Side-chain replacements in a nanobody designed against an Immunity protein 63 domain

The target is an Immunity protein 63 domain-containing protein from Eubacteriales.

Target sequence: MLDTRYYEGYEGEGEVKVWSEENGNEDGIVIWIGFFNTILEGCFSSEFQKNGIIECYFNQDGFYDEKWEMKYPHIVLEELKRFNEKLLDTRNEEIIKKSKEVVEQLVSFINMAVRNEKNIYVEYD

Starting nanobody, numbered sequentially along the chain: QVQLVETGGGLVQPGGSLRLSCAASGFDFSKSVMGWARQVPGKGLEWVSYIYKETITGYQDSVKGRFTISRDNAKSTVYLQMNSLKPEDTAVYYCATNQGFSTGSRPTRSWGQGTQVTVSS

This is the structural model for those sequences.
Amino acid sequence: MLDTRYYEGYEGEGEVKVWSEENGNEDGIVIWIGFFNTILEGCFSSEFQKNGIIECYFNQDGFYDEKWEMKYPHIVLEELKRFNEKLLDTRNEEIIKKSKEVVEQLVSFINMAVRNEKNIYVEYD
Amino acid sequence: QVQLVETGGGLVQPGGSLRLSCAASGFDFSKSVMGWARQVPGKGLEWVSYIYKETITGYQDSVKGRFTISRDNAKSTVYLQMNSLKPEDTAVYYCATNQGFSTGSRPTRSWGQGTQVTVSS
Repeated sequence: MLDTRYYEGYEGEGEVKVWSEENGNEDGIVIWIGFFNTILEGCFSSEFQKNGIIECYFNQDGFYDEKWEMKYPHIVLEELKRFNEKLLDTRNEEIIKKSKEVVEQLVSFINMAVRNEKNIYVEYD
Repeated sequence: QVQLVETGGGLVQPGGSLRLSCAASGFDFSKSVMGWARQVPGKGLEWVSYIYKETITGYQDSVKGRFTISRDNAKSTVYLQMNSLKPEDTAVYYCATNQGFSTGSRPTRSWGQGTQVTVSS
């Protein structure tokens, strides 16, 4: 089952799906690209982490045409834990609030997928 | 129309230095993530360094401490200072941008034509 709460109201704009599957059933979160970009902005660091989501964002032609497999979810969790709203350009309190909720939901989802030994994928659409 | 034009490549001996420049136009430079990637002969493209705003930077481990990325928003130019160059740094270096990062838009990545850096004794 896909959680679409963080995309509702943004139909027609870009989305990011973070998901796992088992036997053709998808579990995950669909995120308005604005919240996802805000999260990445808040997770930027003076330290480059190999095999993380920040590196993937820069090293690939993005997630545009094919899914990215999160082979090292513990690195992505470390990146997400660095989320710092003080790094954000936006002053929009609703965007900041929702972005923080999405970080919490992503961390929860990734931890659950790891516990259940599921592969995790990221895709822009 | 987005344009990224790299300059500053060349032939240098091991231990030498080069400074790459990338002149950018056609987009909101100050709001974009800028970076450098390289194509090593016989290998895939690898991201070398990125800069967001003036101070948020990242470097891959193999260049950390030797390379420095910087930007001049007034000139819409990003730089890569490369010190202590090694033969394994030989590559075509590409300037890159991810537009739309600070908006609710899908990011658009654009590349320059590349500049050759050759480190050889």

Every structure and binding outcome described here is a computational prediction, with nothing measured.

Gln99Arg + Arg109Val leaves predicted affinity about level with the starting design, which serves as the reference. In the binder's CDR3, neither residue at 99 makes a lasting target contact. Arg109 hydrogen bonds to the backbone of target Tyr57 and Gln60, whereas valine only grazes target Phe58. Those bonds may be dispensable, or offset by gains such as a salt bridge from binder Glu46 to target Lys50.

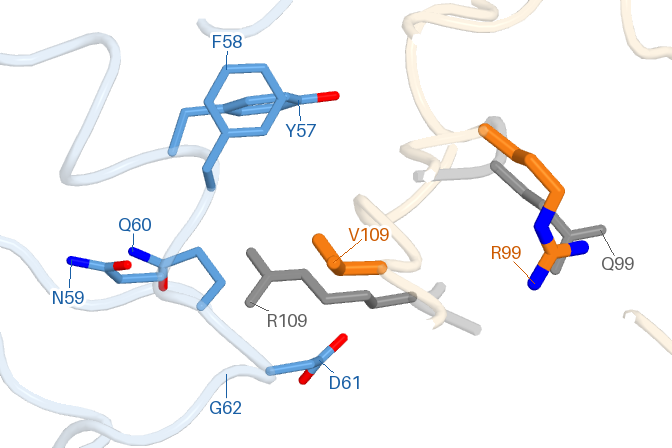
Arg109Val and Gln99Arg, with old side chains in gray, new ones in orange and target residues Tyr57 to Gly62 in blue. These views use one predicted model apiece and draw its polar contacts as dashes; the description keeps to bonds found in a majority of the models.

With Asn98Pro + Arg109Phe, predicted affinity is essentially unchanged. Proline rests against target Tyr57 as asparagine does. Phenylalanine trades arginine's hydrogen bonds for packing against target Tyr57, Phe58 and Gln60, which suggests that this partly aromatic patch accepts either kind of contact.

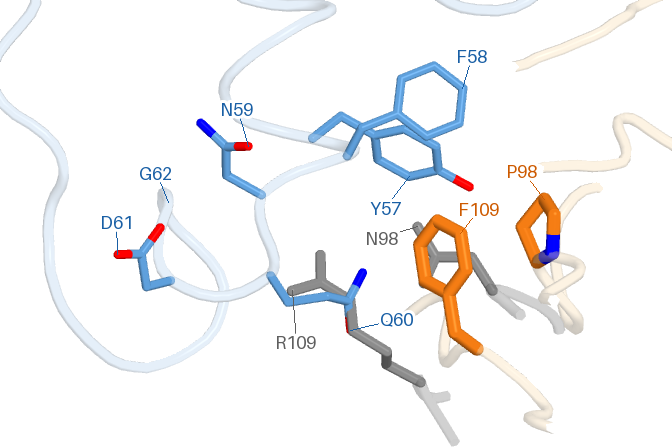
Arg109Phe and Asn98Pro with target Tyr57, Phe58, Gln60 and Asp61.

Tyr52Asp + Thr57His + Thr108Trp makes predicted affinity fall sharply, and the nanobody can no longer be placed reliably. In the reference, CDR2's Tyr52 hydrogen bonds to target Glu41 and Asp89 and lies against target Phe44, while the threonines make little contact. Losing the ring and putting a negative charge beside acidic residues is a plausible cause, though that replacement is not tested alone.

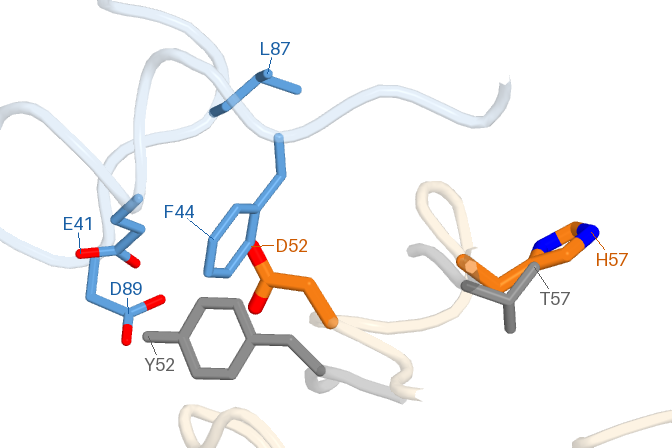
Tyr52Asp and Thr57His with target Glu41, Phe44, Leu87 and Asp89.

For Gly104Ser + Pro107Asp, predicted affinity falls. Binder Pro107 nestles against target Ile33, Tyr57, Tyr64 and Tyr124, and aspartate holds none of these contacts. Position 104 stays only lightly engaged, so the likelier problem is a charged group facing a largely hydrophobic patch.

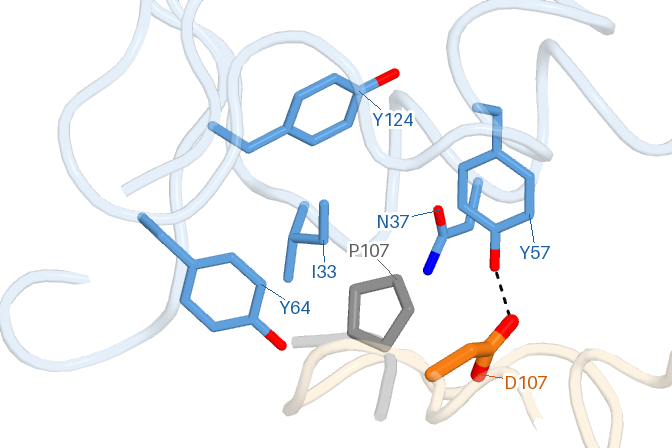
Pro107Asp with target Ile33, Tyr57, Tyr64 and Tyr124.

Tyr50Asp + Gly104Met + Pro107Met brings a large fall in predicted affinity. No dependable binding arrangement emerges, leaving only the old contacts to interpret. Binder Tyr50 sits against target Phe44, Phe48, Ile54 and Phe58 and hydrogen bonds to the backbone of target Ser45. Aspartate probably suits that nonpolar surface poorly, but the CDR3 replacements may contribute too.

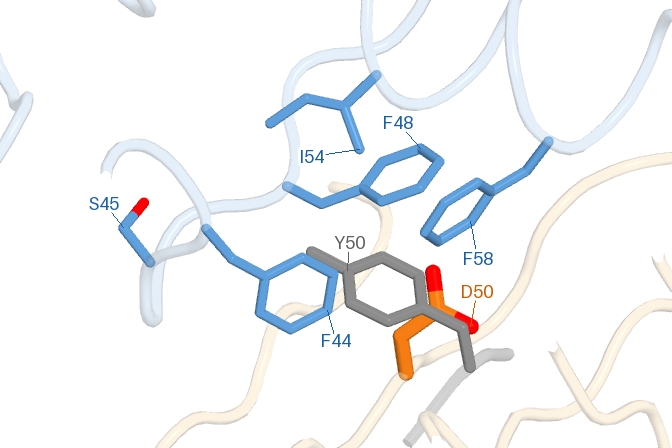
Tyr50Asp with target Phe44, Ser45, Phe48, Ile54 and Phe58.

The variant Lys53Ile + Ile56Met + Gly100Gln sees predicted affinity fall, with its position on the target uncertain. In the reference, binder Lys53 forms salt bridges with target Glu41 and Asp89, binder Ile56 leans on target Phe44, and binder Gly100 skims target Asn37. Isoleucine cannot pair with those acids, which is one possible explanation.

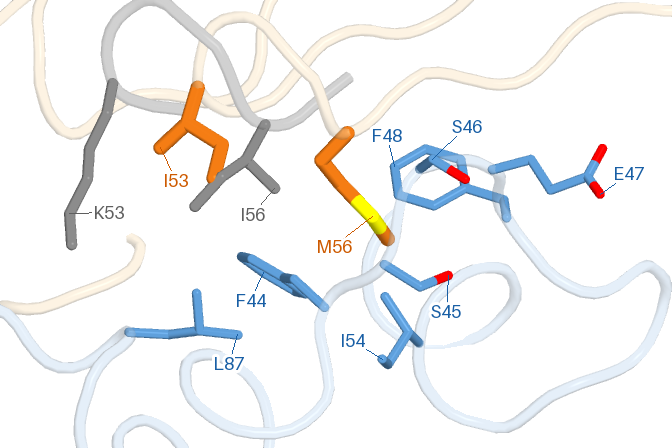
Ile56Met and Lys53Ile with target Phe44 to Phe48, Ile54 and Leu87.

With Asn98Val + Ser105Glu, predicted affinity rises, and this variant becomes the reference. Binder position 98 shifts from target Tyr57 to Phe58, a natural partner for nonpolar valine. Glu105 keeps serine's hydrogen bond to target Asn37, made through the binder's backbone. Elsewhere, binder Trp47 and Ile56 gain packing against target Phe48 and Leu87 respectively, and binder Arg106 forms a salt bridge with target Asp65. Either replacement could be responsible.

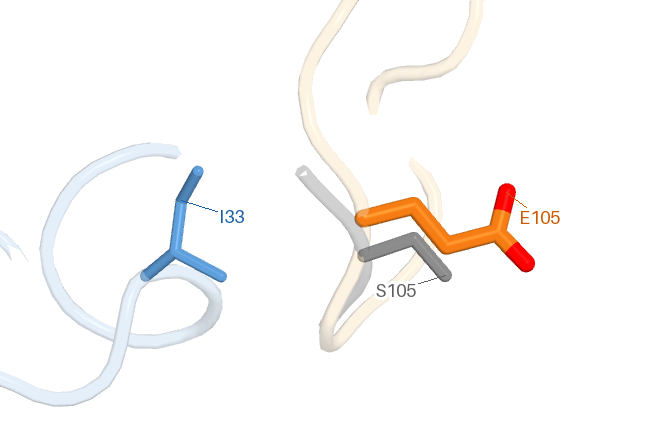
Ser105Glu with target Ile33.

Phe101Trp + Arg109Val produces no clear change in predicted affinity. Binder Phe101 lies against target Phe44 and Tyr57, while tryptophan keeps Phe44 and exchanges Tyr57 for target Asn37 and Glu41. In this reference Arg109 hydrogen bonds to the backbone of target Tyr57, Phe58 and Asn59, and valine instead bonds through its own backbone to target Gln60. The gains and losses may roughly cancel.

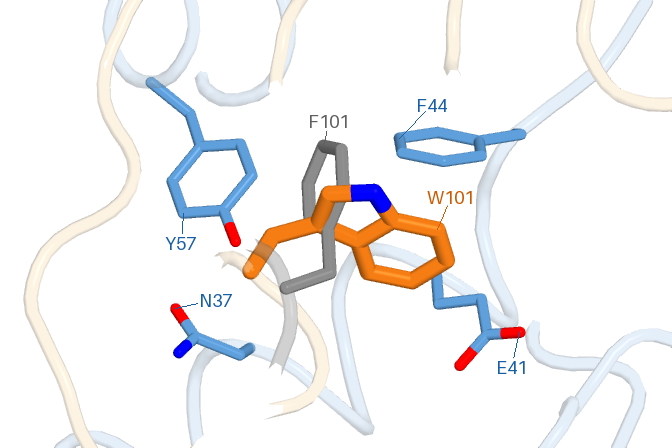
Phe101Trp with target Asn37, Glu41, Phe44 and Tyr57.

After Gly104Thr + Arg109Asn, predicted affinity holds about steady. Threonine settles against target Trp32, which glycine only brushes. Asparagine retains a hydrogen bond to the backbone of target Phe58 and also engages target Gln60, so a shorter polar residue seems able to do part of arginine's job.

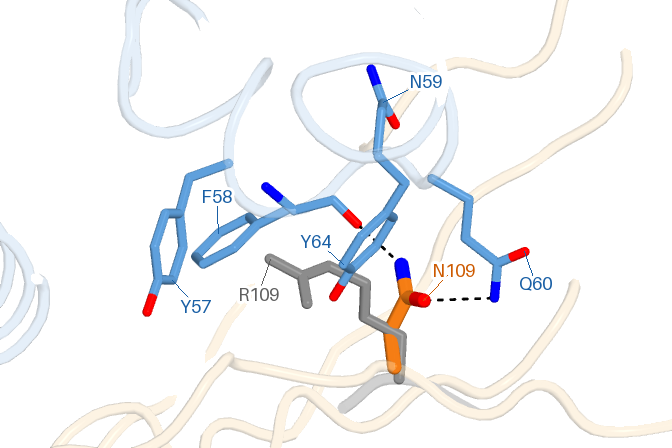
Arg109Asn with target Tyr57 to Gln60 and Tyr64.

Gly104Asp + Arg109Ala leads to a fall in predicted affinity. Aspartate reaches target Trp32 but brings its negative charge near target Glu13. Alanine gives up arginine's hydrogen bonds and most of its packing, and the salt bridge from binder Lys64 to target Glu47 disappears. Any of these changes could be costly.

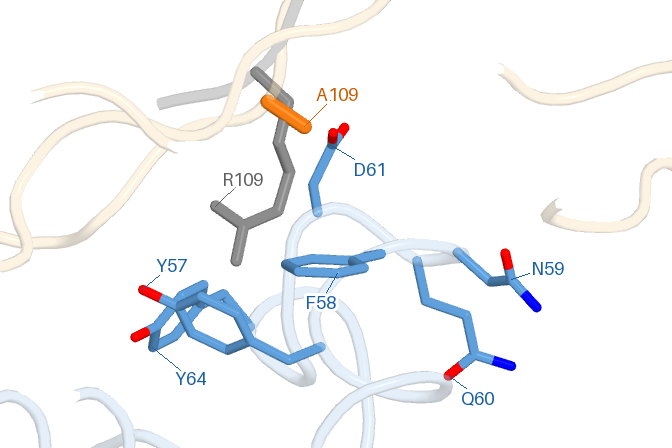
Arg109Ala with target Tyr57 to Asp61 and Tyr64.

In the variant Tyr52Leu + Tyr59Asn + Arg109Met, predicted affinity falls. Leucine preserves the contact with target Phe44 but loses tyrosine's hydrogen bond and packing with target Glu41. Methionine rests on target Phe58 without bonding to its backbone, and binder position 59 remains peripheral. The pattern suggests that nonpolar contact does not fully replace the polar interactions lost here.

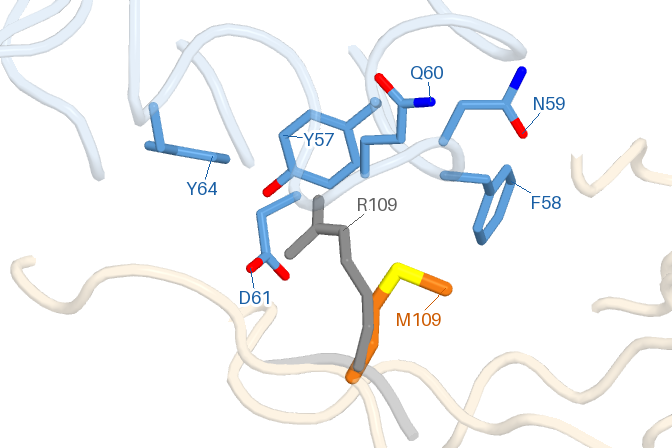
Arg109Met with target Tyr57 to Asp61 and Tyr64.

With Thr103Gly + Arg109Glu, predicted affinity falls steeply. Of arginine's contacts, glutamate keeps only packing against target Gln60, and binder Arg106 loses its salt bridge to target Asp65. Reversing the charge near a target stretch containing Asp61 and Asp65 may be unfavorable. Glycine at 103, which makes only glancing contacts, might also loosen CDR3.

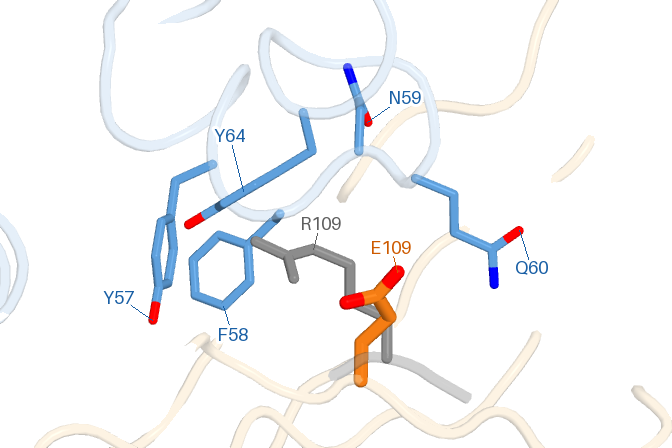
Arg109Glu with target Tyr57 to Gln60 and Tyr64.

Gly104Glu + Glu105Gly + Arg109Tyr causes predicted affinity to fall. Glu104 finds no stable partner, Gly105 keeps the backbone hydrogen bond to target Asn37, and tyrosine lies along target Tyr57, Phe58 and Asp61. Contacts are also gained elsewhere, so the interface does not readily explain the result.

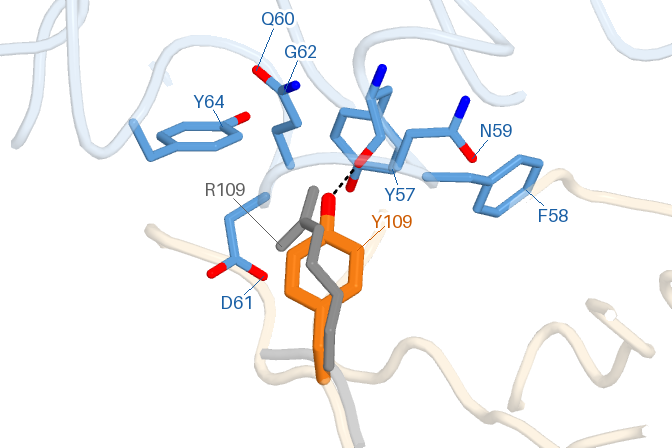
Arg109Tyr with target Tyr57 to Gly62 and Tyr64.

For Gly58Ala + Thr103Ser, predicted affinity rises, making this the new reference. In CDR2, alanine's methyl group turns a glancing approach into packing against target Ser46 and Phe48, and the backbone of binder Thr57 gains a hydrogen bond to that serine. In CDR3, Ser103 bonds through its backbone to target Asn37. Both loops appear to fit more closely, and the gain cannot be assigned to either alone.

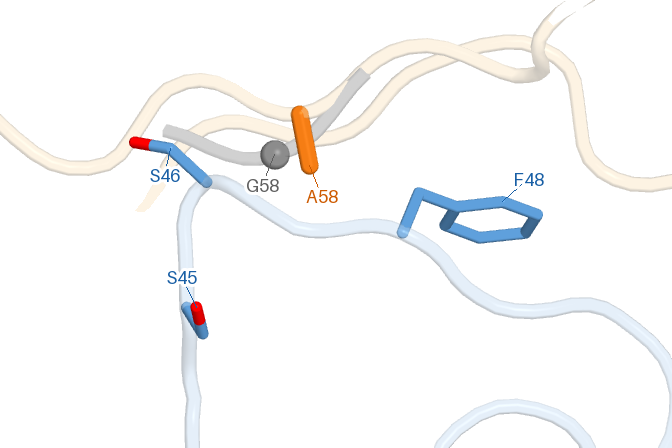
Gly58Ala with target Ser45, Ser46 and Phe48.

Glu105Met + Arg109Asn gives a fall in predicted affinity. Methionine keeps the backbone bond to target Asn37. Arg109, which now rests against target Asn59 and Gln60, gives way to an asparagine bonded to the backbone of target Phe58. Binder Thr57 also loses its bond to target Ser46. Since Asn109 is tolerated in an earlier variant, losing Glu105 may matter more, although the backgrounds differ and its contacts offer no reason.

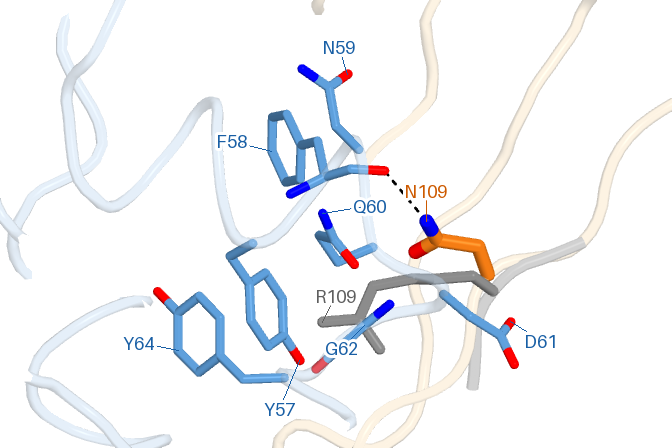
Arg109Asn with target Tyr57 to Gly62 and Tyr64.

Thr57Ala + Gly104Asp + Arg109Ser makes predicted affinity rise, and all three replacements enter the reference. Ala57 loses the backbone bond to target Ser46, Asp104 meets target Trp32 while sitting near target Glu13, and Ser109 hydrogen bonds to the backbone of target Phe58. Binder Lys53 takes over from binder Lys31 in pairing with target Asp89, and binder Lys64 regains target Glu47. Asp104 is therefore not prohibitive, despite the earlier fall alongside Ala109. Serine's hydroxyl may make the difference, but other positions differ as well.

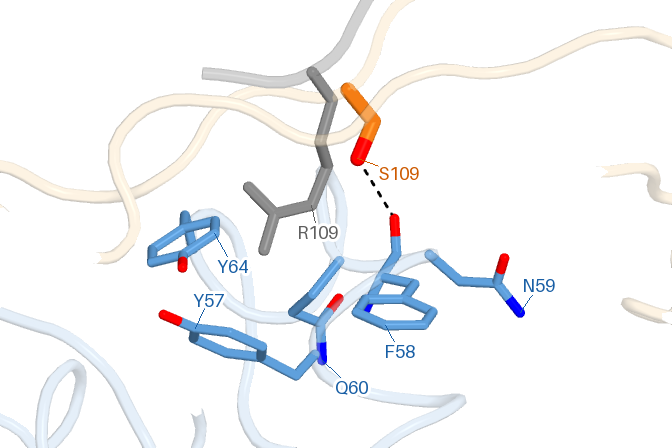
Arg109Ser with target Tyr57 to Gln60 and Tyr64.

With Val33Phe + Gly100Gln, predicted affinity falls by a wide margin. Phenylalanine in CDR1 contacts the same target Phe44 and Phe58 as valine, while Gln100 finds no lasting partner. Binder Tyr50 and Ser109 both lose their hold on target Phe58, suggesting that the larger ring crowds this region. Gln100 also appears in an earlier unfavorable variant, so losing the glycine may contribute.

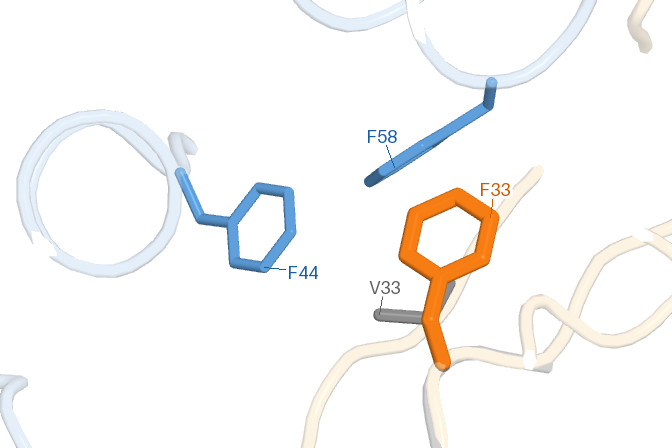
Val33Phe with target Phe44 and Phe58.

The best design overall carries Thr57Ala + Gly58Ala + Asn98Val + Thr103Ser + Gly104Asp + Ser105Glu + Arg109Ser. Its predicted affinity is far above that of the starting nanobody, and its interface is modelled with confidence.

Final sequence: QVQLVETGGGLVQPGGSLRLSCAASGFDFSKSVMGWARQVPGKGLEWVSYIYKETIAAYQDSVKGRFTISRDNAKSTVYLQMNSLKPEDTAVYYCATVQGFSSDERPTSSWGQGTQVTVSS

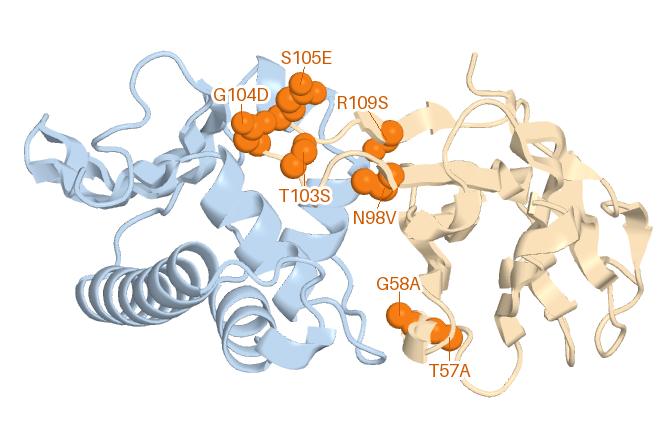
The whole final complex, with the target in pale blue, the binder in pale orange and side chains that differ from the start as orange spheres.

The predictions favor a binder that covers target Phe44, Phe48 and Phe58 with aromatic and compact nonpolar side chains. Binder Trp47, Tyr50, Tyr52 and Phe101 supply the rings, with tryptophan apparently tolerated at 101, and Val33, Ile56, Ala58 and Val98 fill in around them. Binder Pro107 extends the packing to target Tyr57 and Tyr64.

Around that core, they favor polar partners: binder Tyr52 for target Glu41, binder Lys53 for target Asp89, and framework Glu46 and Lys64 for target Lys50 and Glu47. In CDR3, Ser103 and Glu105 offer their backbones to target Asn37, and Asp104 rests on target Trp32. Binder position 109 accepts varied side chains, with a small hydrogen bond donor in the best design.

Because every variant combines replacements, what to avoid is an inference. The predictions disfavor variants with acidic residues at binder positions 50, 52, 107 or 109, with added bulk at 33 and 100, or without Tyr52, Lys53 or Glu105. They favor keeping the aromatic core and its polar partners intact while making modest changes around the edges.